Engineer: The surface our binder covers is a stretch of acidic helices and a loop bearing aromatic side chains, on a putative 2'-deoxynucleoside 5'-phosphate N-hydrolase 1 from Sebaldella.

The target sequence is: MKIYFAGSVRGGREKRKEFEMIIGKLKEYGKVLTEHISEPEEEKFVYHQTDREIYEQDINWLRESDIMVAEVSILSIGVGYEIGYADAMEKRVICLYDQSSEKKLSAMIRGNQKITILEYTDINEAMERLAKIFAGEV

The starting 66-residue minibinder is: SEELVREATEKIIREYIVEAKAEGKEIKNLGSAYYNAYQKLKKRPDLSYKEKSEVLKRVFEFVKSQ

Backbone model:
């Protein structure tokens, strides 16, 4: 199984620990194609990619993936675009939303009946619900 | 060191070509190239982050030339 994980780059400073936990859990079920986005800054190695290179890389990963998991608690146009793209490709989409978020989750996500939305207050609760989804219990 | 960077770049490219063909993926697929290089570079603690970044750059330059 190949998993595409997405989360806000700007939220990576505030949500990096959560991203690391989510990616660690997802790796129990398959390859996380985007696992590098949770790396601590001191452990990153960087090739400076153009916008076109980033787009082509990410879309190729999304096409290759079996499922998309998105952390949507922090607003990101890029994550929203990727969710729309994955949904149009008929990929399973799971969104994680922190109920304490100051930003209301968009009607474009919340109103899409094909998207599974996991609302959480505790990241461990989200992990347990992800486990049930991947076990086929939800 | 430049010697380590060249060695790592050549090894990663050779392995990537073999693995991409085995999976039926195009060599020019940037996602496949990034994932392959990233996984292999994580296993190279002998390379500095600057050296790993240079390897990734050279691998991408190769892939784009295909």
């Amino acid at each position: 199984m190949k998993i595409y994980f997405a989360g806000s780059v700007r939220g990576g400073r505030e949500k990096r620990k959560e991203f690391e936990m989510i990616i660690g859990k997802l790796k129990e079920y398959g390859k996380v194609l985007t696992e590098h986005i949770s790396e601590p800054e001191e452990e990153k190695f960087v090739y400076h990619q153009t916008d076109r290179e980033i787009y082509e890389q990410d879309i190729n990963w999304l096409r290759e993936s079996d499922i998309m998991v998105a952390e949507v608690s922090i607003l990101s146009i890029g994550v929203g675009y990727e969710i729309g793209y994955a949904d149009a490709m008929e990929k399973r989409v799971i969104c994680l939303y922190d109920q304490s978020s100051e930003k209301k989750l968009s009607a474009m996500i919340r109103g899409n009946q094909k998207i599974t939305i996991l609302e959480y207050t505790d990241i461990n609760e989200a992990m347990e619900r992800l486990a049930k989804i991947f076990a086929g219990e939800v | 060191s430049e010697e380590l960077v060249r060695e790592a770049t050549e090894k990663i490219i050779r392995e990537y070509i073999v693995e991409a063909k085995a999976e039926g993926k195009e060599i020019k697929n940037l996602g496949s190239a990034y994932y392959n290089a990233y996984q292999k570079l994580k296993k190279r603690p002998d390379l500095s982050y600057k050296e790993k970044s240079e390897v990734l750059k050279r691998v991408f330059e190769f892939v784009k030339s295909q």

Analyst: Every structure and binding outcome here is predicted from a modelled interface, not measured. The binder meets that surface mainly through helices 2 and 3. Each design edits the template, meaning the best binder so far.

Engineer: What does Y38L+L41I do?

Analyst: The modelled interface deteriorates. In helix 2, Y38 lies against target E35, H36, E39 and F45 and hydrogen-bonds to E39, while L41 also touches F45. The variant cannot be placed reliably. Losing the ring and hydroxyl may matter, but neither edit is isolated.

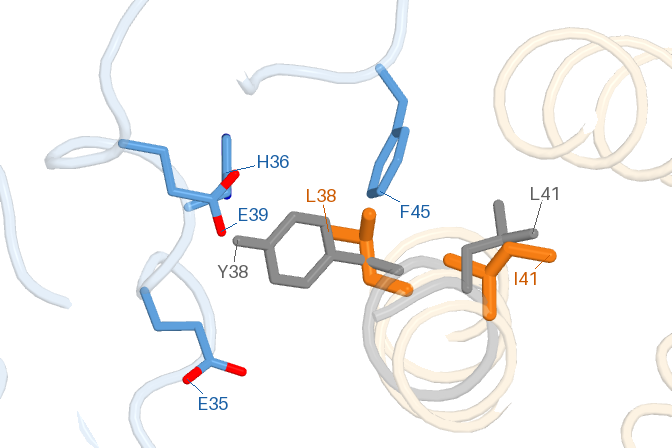
Y38L+L41I is shown with old side chains gray, new ones orange, and target E35, H36, E39 and F45 blue. In every panel, a dashed line is a polar contact in that particular model; the text counts only contacts that most of the models share.

Engineer: And K25V+Y49L?

Analyst: Predicted binding is about unchanged, so the template stays. Valine in the binder's loop gives up a salt bridge to target E64 but removes a like charge near target K2, possibly an even trade. In helix 3, L49 keeps tyrosine's contacts with target E43 and F45.

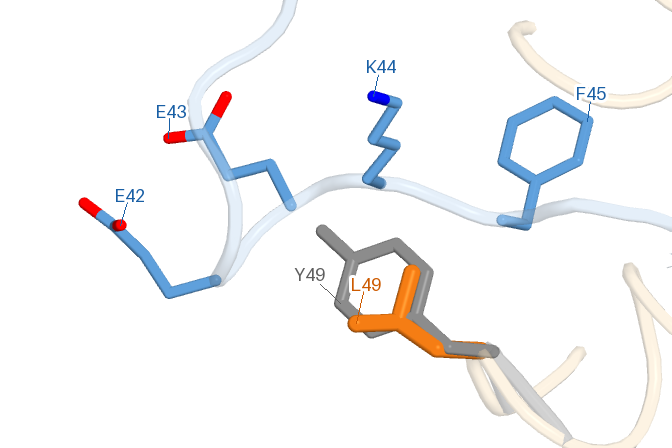
Y49L appears beside target E42, E43, K44 and F45.

Engineer: How about G31A+Y35Q+Y49R+K57H?

Analyst: The calculation disfavors it. The template's G31 backbone hydrogen-bonds to target W61, Y35 rests on target K31 and L33, and Y49 and K57 meet the aromatic loop. With no trustworthy arrangement for the variant, the cause stays open.

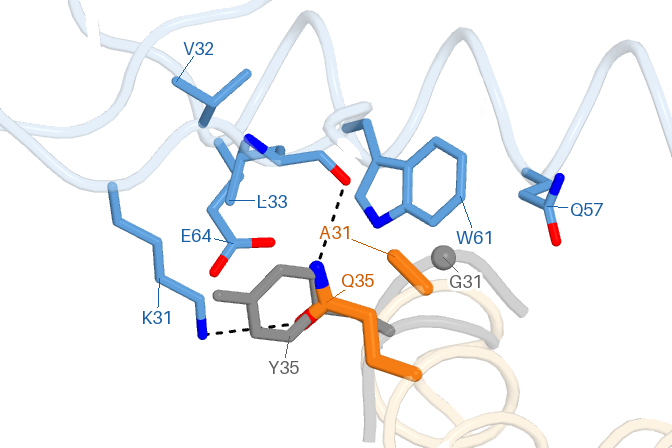
Y35Q+G31A is drawn with target K31, L33, Q57 and W61.

Engineer: What happens with K52P?

Analyst: It is predicted to bind more weakly. K52 leans on target F45 from helix 3. Proline lacks a backbone amide hydrogen and may distort that helix, though the new contacts are uncertain.

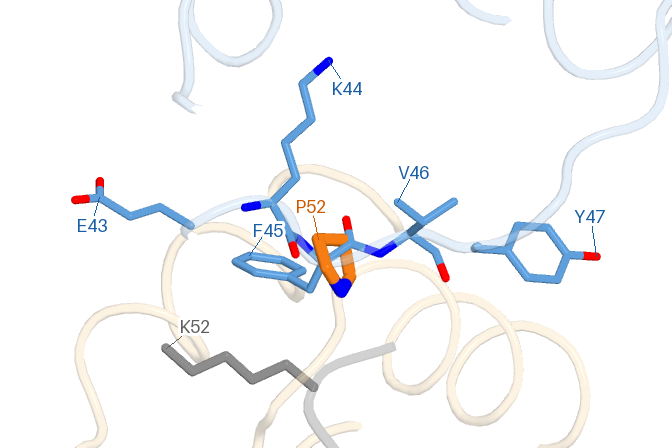
K52P is laid onto the template's pose near target F45, V46 and Y47.

Engineer: And K52A, at the same position?

Analyst: The modelled interface holds level, and the edit is not kept. Alanine still touches target F45. Lysine's length and charge seem dispensable, suggesting that proline's trouble lies in the backbone.

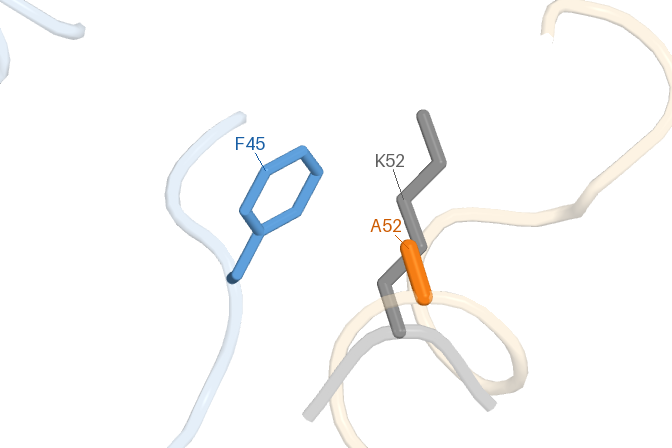
K52A is shown with target F45.

Engineer: What about L30F+G31A+Y38F+F60W?

Analyst: This design is disfavored, and its placement is unresolved. It enlarges L30, against target E53 and Q57, G31, at target W61, and F60, against target Y47 and Q49. It also removes the hydroxyl that bonds to target E39. Either crowding or that loss could contribute.

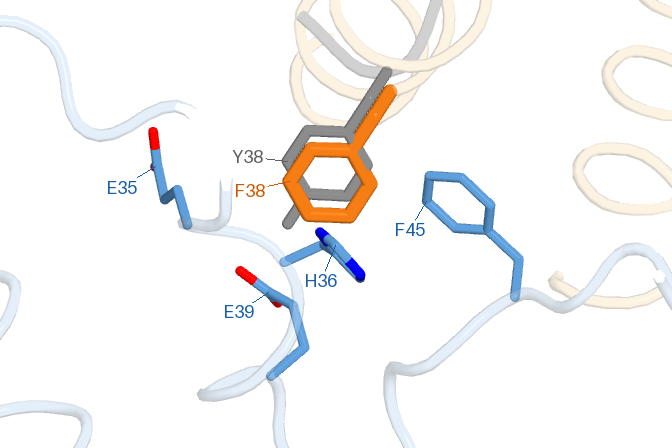
Y38F appears among target E35, H36, E39 and F45.

Engineer: How does L30K fare alone?

Analyst: Predicted binding weakens. Leucine lies against target E53 and Q57 at the start of helix 2. Lysine might seem suited to the nearby acid, but no dependable complex emerges, so nonpolar packing may be what this position supplies.

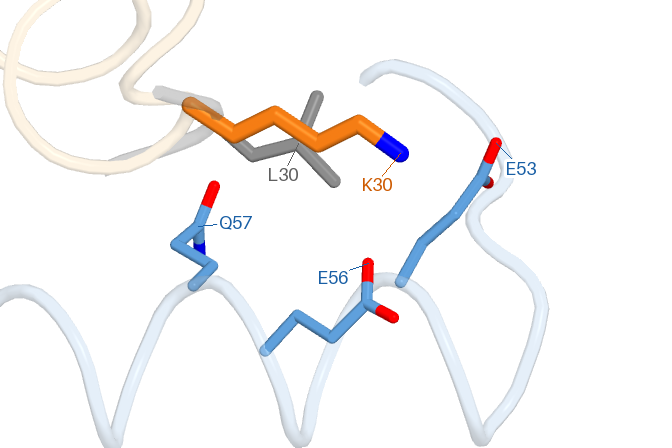
L30K is drawn with target E53, E56 and Q57.

Engineer: And L30F+S32L+Y38K+K57R?

Analyst: The modelled interface deteriorates, leaving the new contacts unknown. S32 only grazes target W61 and E64, whereas L30, Y38 and K57 all make packing contacts. Lysine may replace Y38's broad ring poorly, even among acids, but the edits cannot be separated.

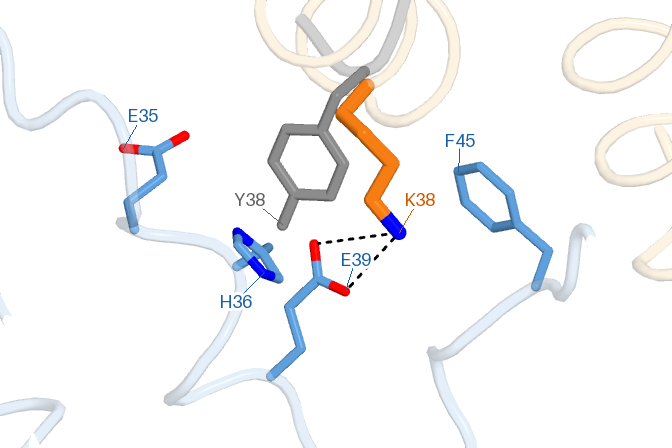
Y38K is shown beside target E35, H36, E39 and F45.

Engineer: What comes of K25T+Y38R+Y49L+S53K?

Analyst: Weaker binding is predicted, with no settled geometry. The edits remove Y38's ring, the K25 charge that pairs with target E64, and the serine that bonds to the backbone of target V46. Y38 replacement recurs in disfavored designs, though always in company.

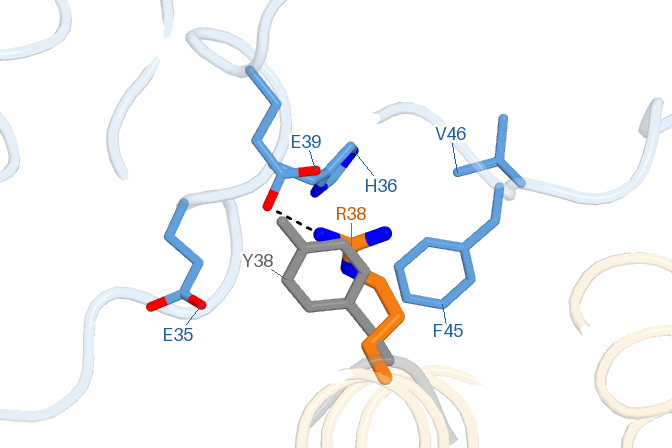
Y38R appears with target E35, H36, E39, F45 and V46.

Engineer: How about K25F+L41V+Y49W+L56E?

Analyst: It is disfavored by the calculation. In the template, L41 and Y49 contact target F45, and L56 contacts target Y47. Resizing the first pair or charging the last could spoil packing around those rings, but the variant's position is too uncertain to tell.

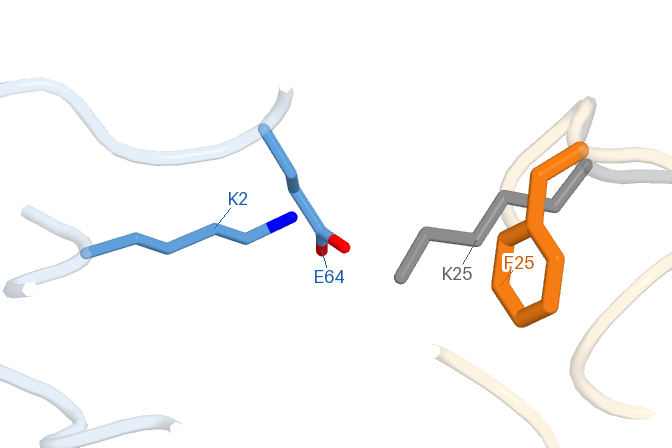
K25F is laid onto the template's pose beside target K2 and E64.

Engineer: What does K57L do?

Analyst: The prediction is essentially unchanged, and the template stays. Binder positions 57 and 56 both lose contact with target Y47, so those particular contacts appear expendable here.

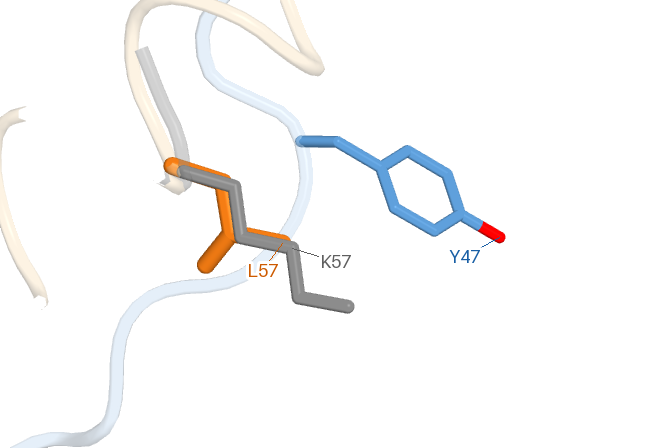
K57L is drawn with target Y47.

Engineer: And K42P?

Analyst: The modelled interface deteriorates. K42 forms a salt bridge with target E35, despite sitting near target K27. Proline removes the charge and may disturb helix 2, and without a reliable structure those effects are indistinguishable.

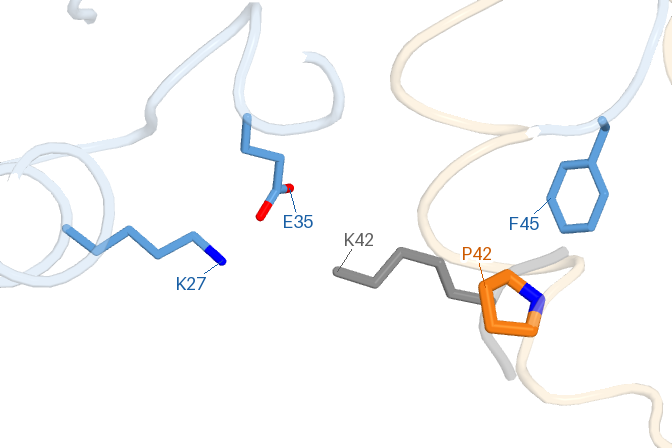
K42P is shown near target K27, E35 and F45.

Engineer: What about Y49L by itself?

Analyst: It is predicted to bind more tightly and becomes the template. Leucine retains the contacts with target E43 and F45, while packing on target V46 passes from binder S53 to L56. The smaller side chain may let helix 3 settle differently, though the contacts do not clearly explain the gain.

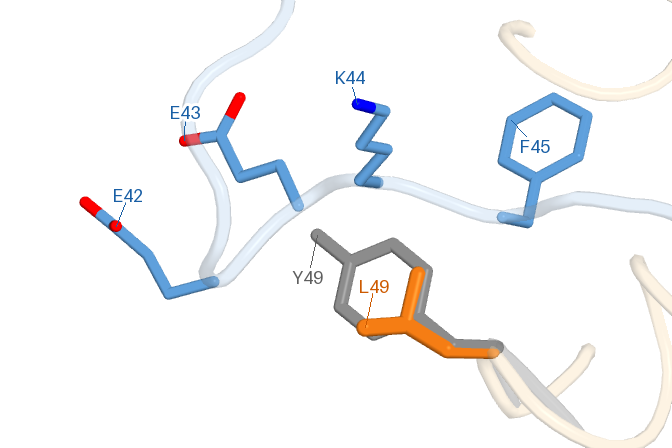
Y49L appears with target E42, E43, K44 and F45.

Engineer: How does G31R+Y35H fare?

Analyst: The modelled interface deteriorates sharply, and the binder has no convincing placement. Glycine's backbone approaches target W61, where arginine may not fit, and histidine may cover target K31 and L33 less well than tyrosine. Either could be responsible.

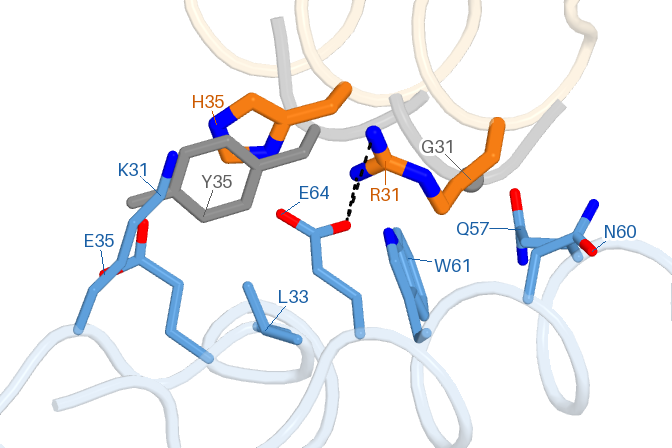
G31R+Y35H is drawn with target K31, L33, N60 and W61.

Engineer: And K25V+Y34F?

Analyst: The calculation strongly favors it, making it the template. V25 gives up lysine's interactions with the target. F34 keeps tyrosine's contacts with target H36, Q57 and W61 and adds V46. Binder Y38 also reaches target V46, and G31 gains a backbone hydrogen bond to target N60. Removing the hydroxyl may allow closer seating. K25V brings no evident gain in its earlier pairing, which points toward Y34F without isolating it.

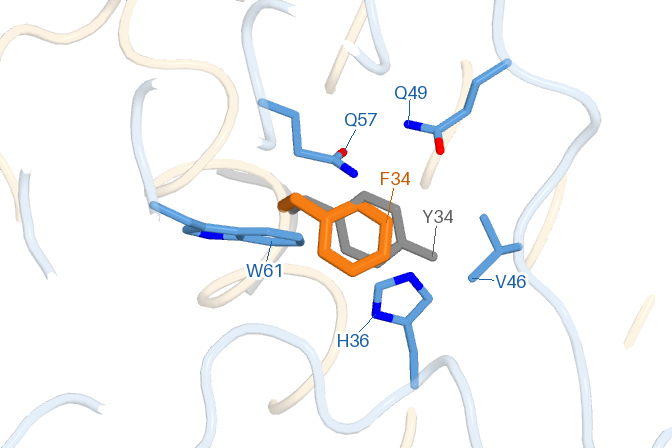
Y34F is shown among target H36, V46, Q49, Q57 and W61.

Engineer: What happens with G31S?

Analyst: It is predicted to bind more weakly. Serine hydrogen-bonds to target N60 and the Q57 backbone, and keeps the backbone bond to W61. However, binder N29 loses packing on target N60, and binder L30 on target E56 and Q57. Even a small side chain seems to displace its neighbors at a cost the new bonds do not repay.

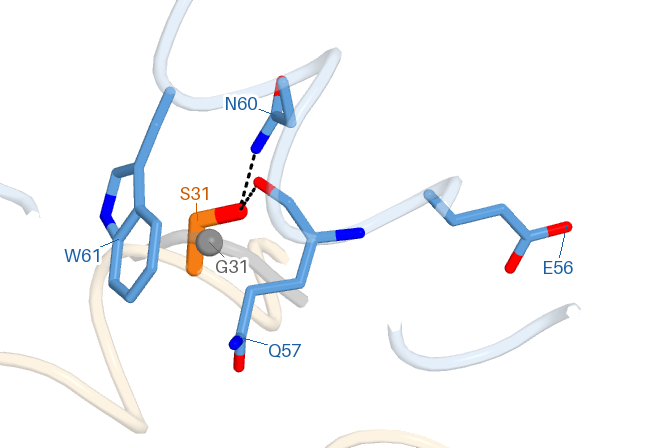
G31S appears beside target E56, Q57, N60 and W61.

Engineer: How about L4K+K11E+S53K+F60I?

Analyst: The modelled interface improves, and all four edits enter the template. Position 53 trades hydrogen bonds to the target loop's backbone for packing along F45, V46 and Y47, plausibly through lysine's long hydrocarbon stem. I60 keeps phenylalanine's contact with target Y47 but loses target E53. Positions 4 and 11, in helix 1, have no lasting target contact before or after. No single edit can take the credit.

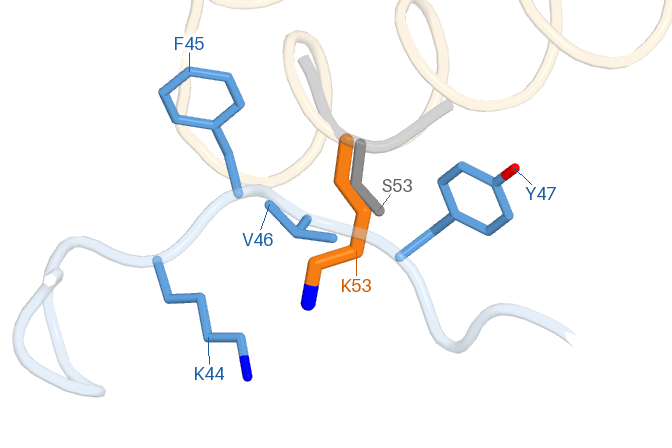
S53K is drawn with target K44, F45, V46 and Y47.

Engineer: And N29D?

Analyst: The calculation disfavors it. N29, in the binder's loop, touches target N60 and hydrogen-bonds to target E64. Aspartate bonds to N60 but puts a negative charge beside E64, and binder L30 and G31 lose their backbone bonds to N60. Repulsion probably unsettles the start of helix 2.

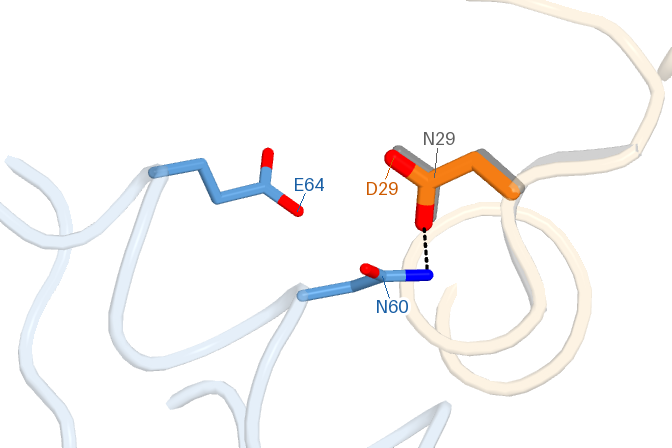
N29D is shown with target N60 and E64.

Engineer: Which design is best overall?

Analyst: The template carrying L4K+K11E+K25V+Y34F+Y49L+S53K+F60I. Its interface is confidently modelled, and it is predicted to bind far more tightly than the start.

Its sequence is: SEEKVREATEEIIREYIVEAKAEGVEIKNLGSAFYNAYQKLKKRPDLSLKEKKEVLKRVIEFVKSQ

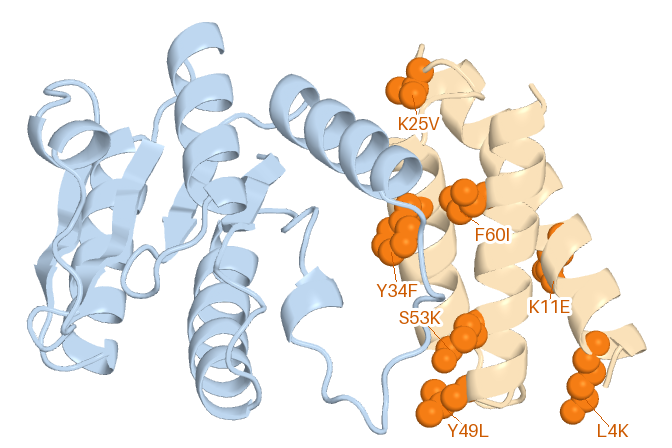
The whole final complex shows the target pale blue, the binder pale orange, and side chains that differ from the start as orange spheres.

Engineer: So what does this target want from a binder?

Analyst: The predictions favor a close approach by helix 2, with neutral N29, nonpolar L30 and glycine at 31 meeting the target helix around N60 and W61. Binder F34, Y35 and Y38 supply a broad aromatic face, Y38 also bonds to target E39, and binder Q39 and K42 engage target E35. Along target F45, V46 and Y47, they favor leucine at binder position 49 and, as part of a combination, lysine at 53 and isoleucine at 60. Position 52 tolerates alanine, and 57 leucine.

They disfavor proline in the contacting helices, a side chain at 31, lysine at 30 and an acid at 29. Every design replacing Y38 is also disfavored, although that evidence comes only from combined edits.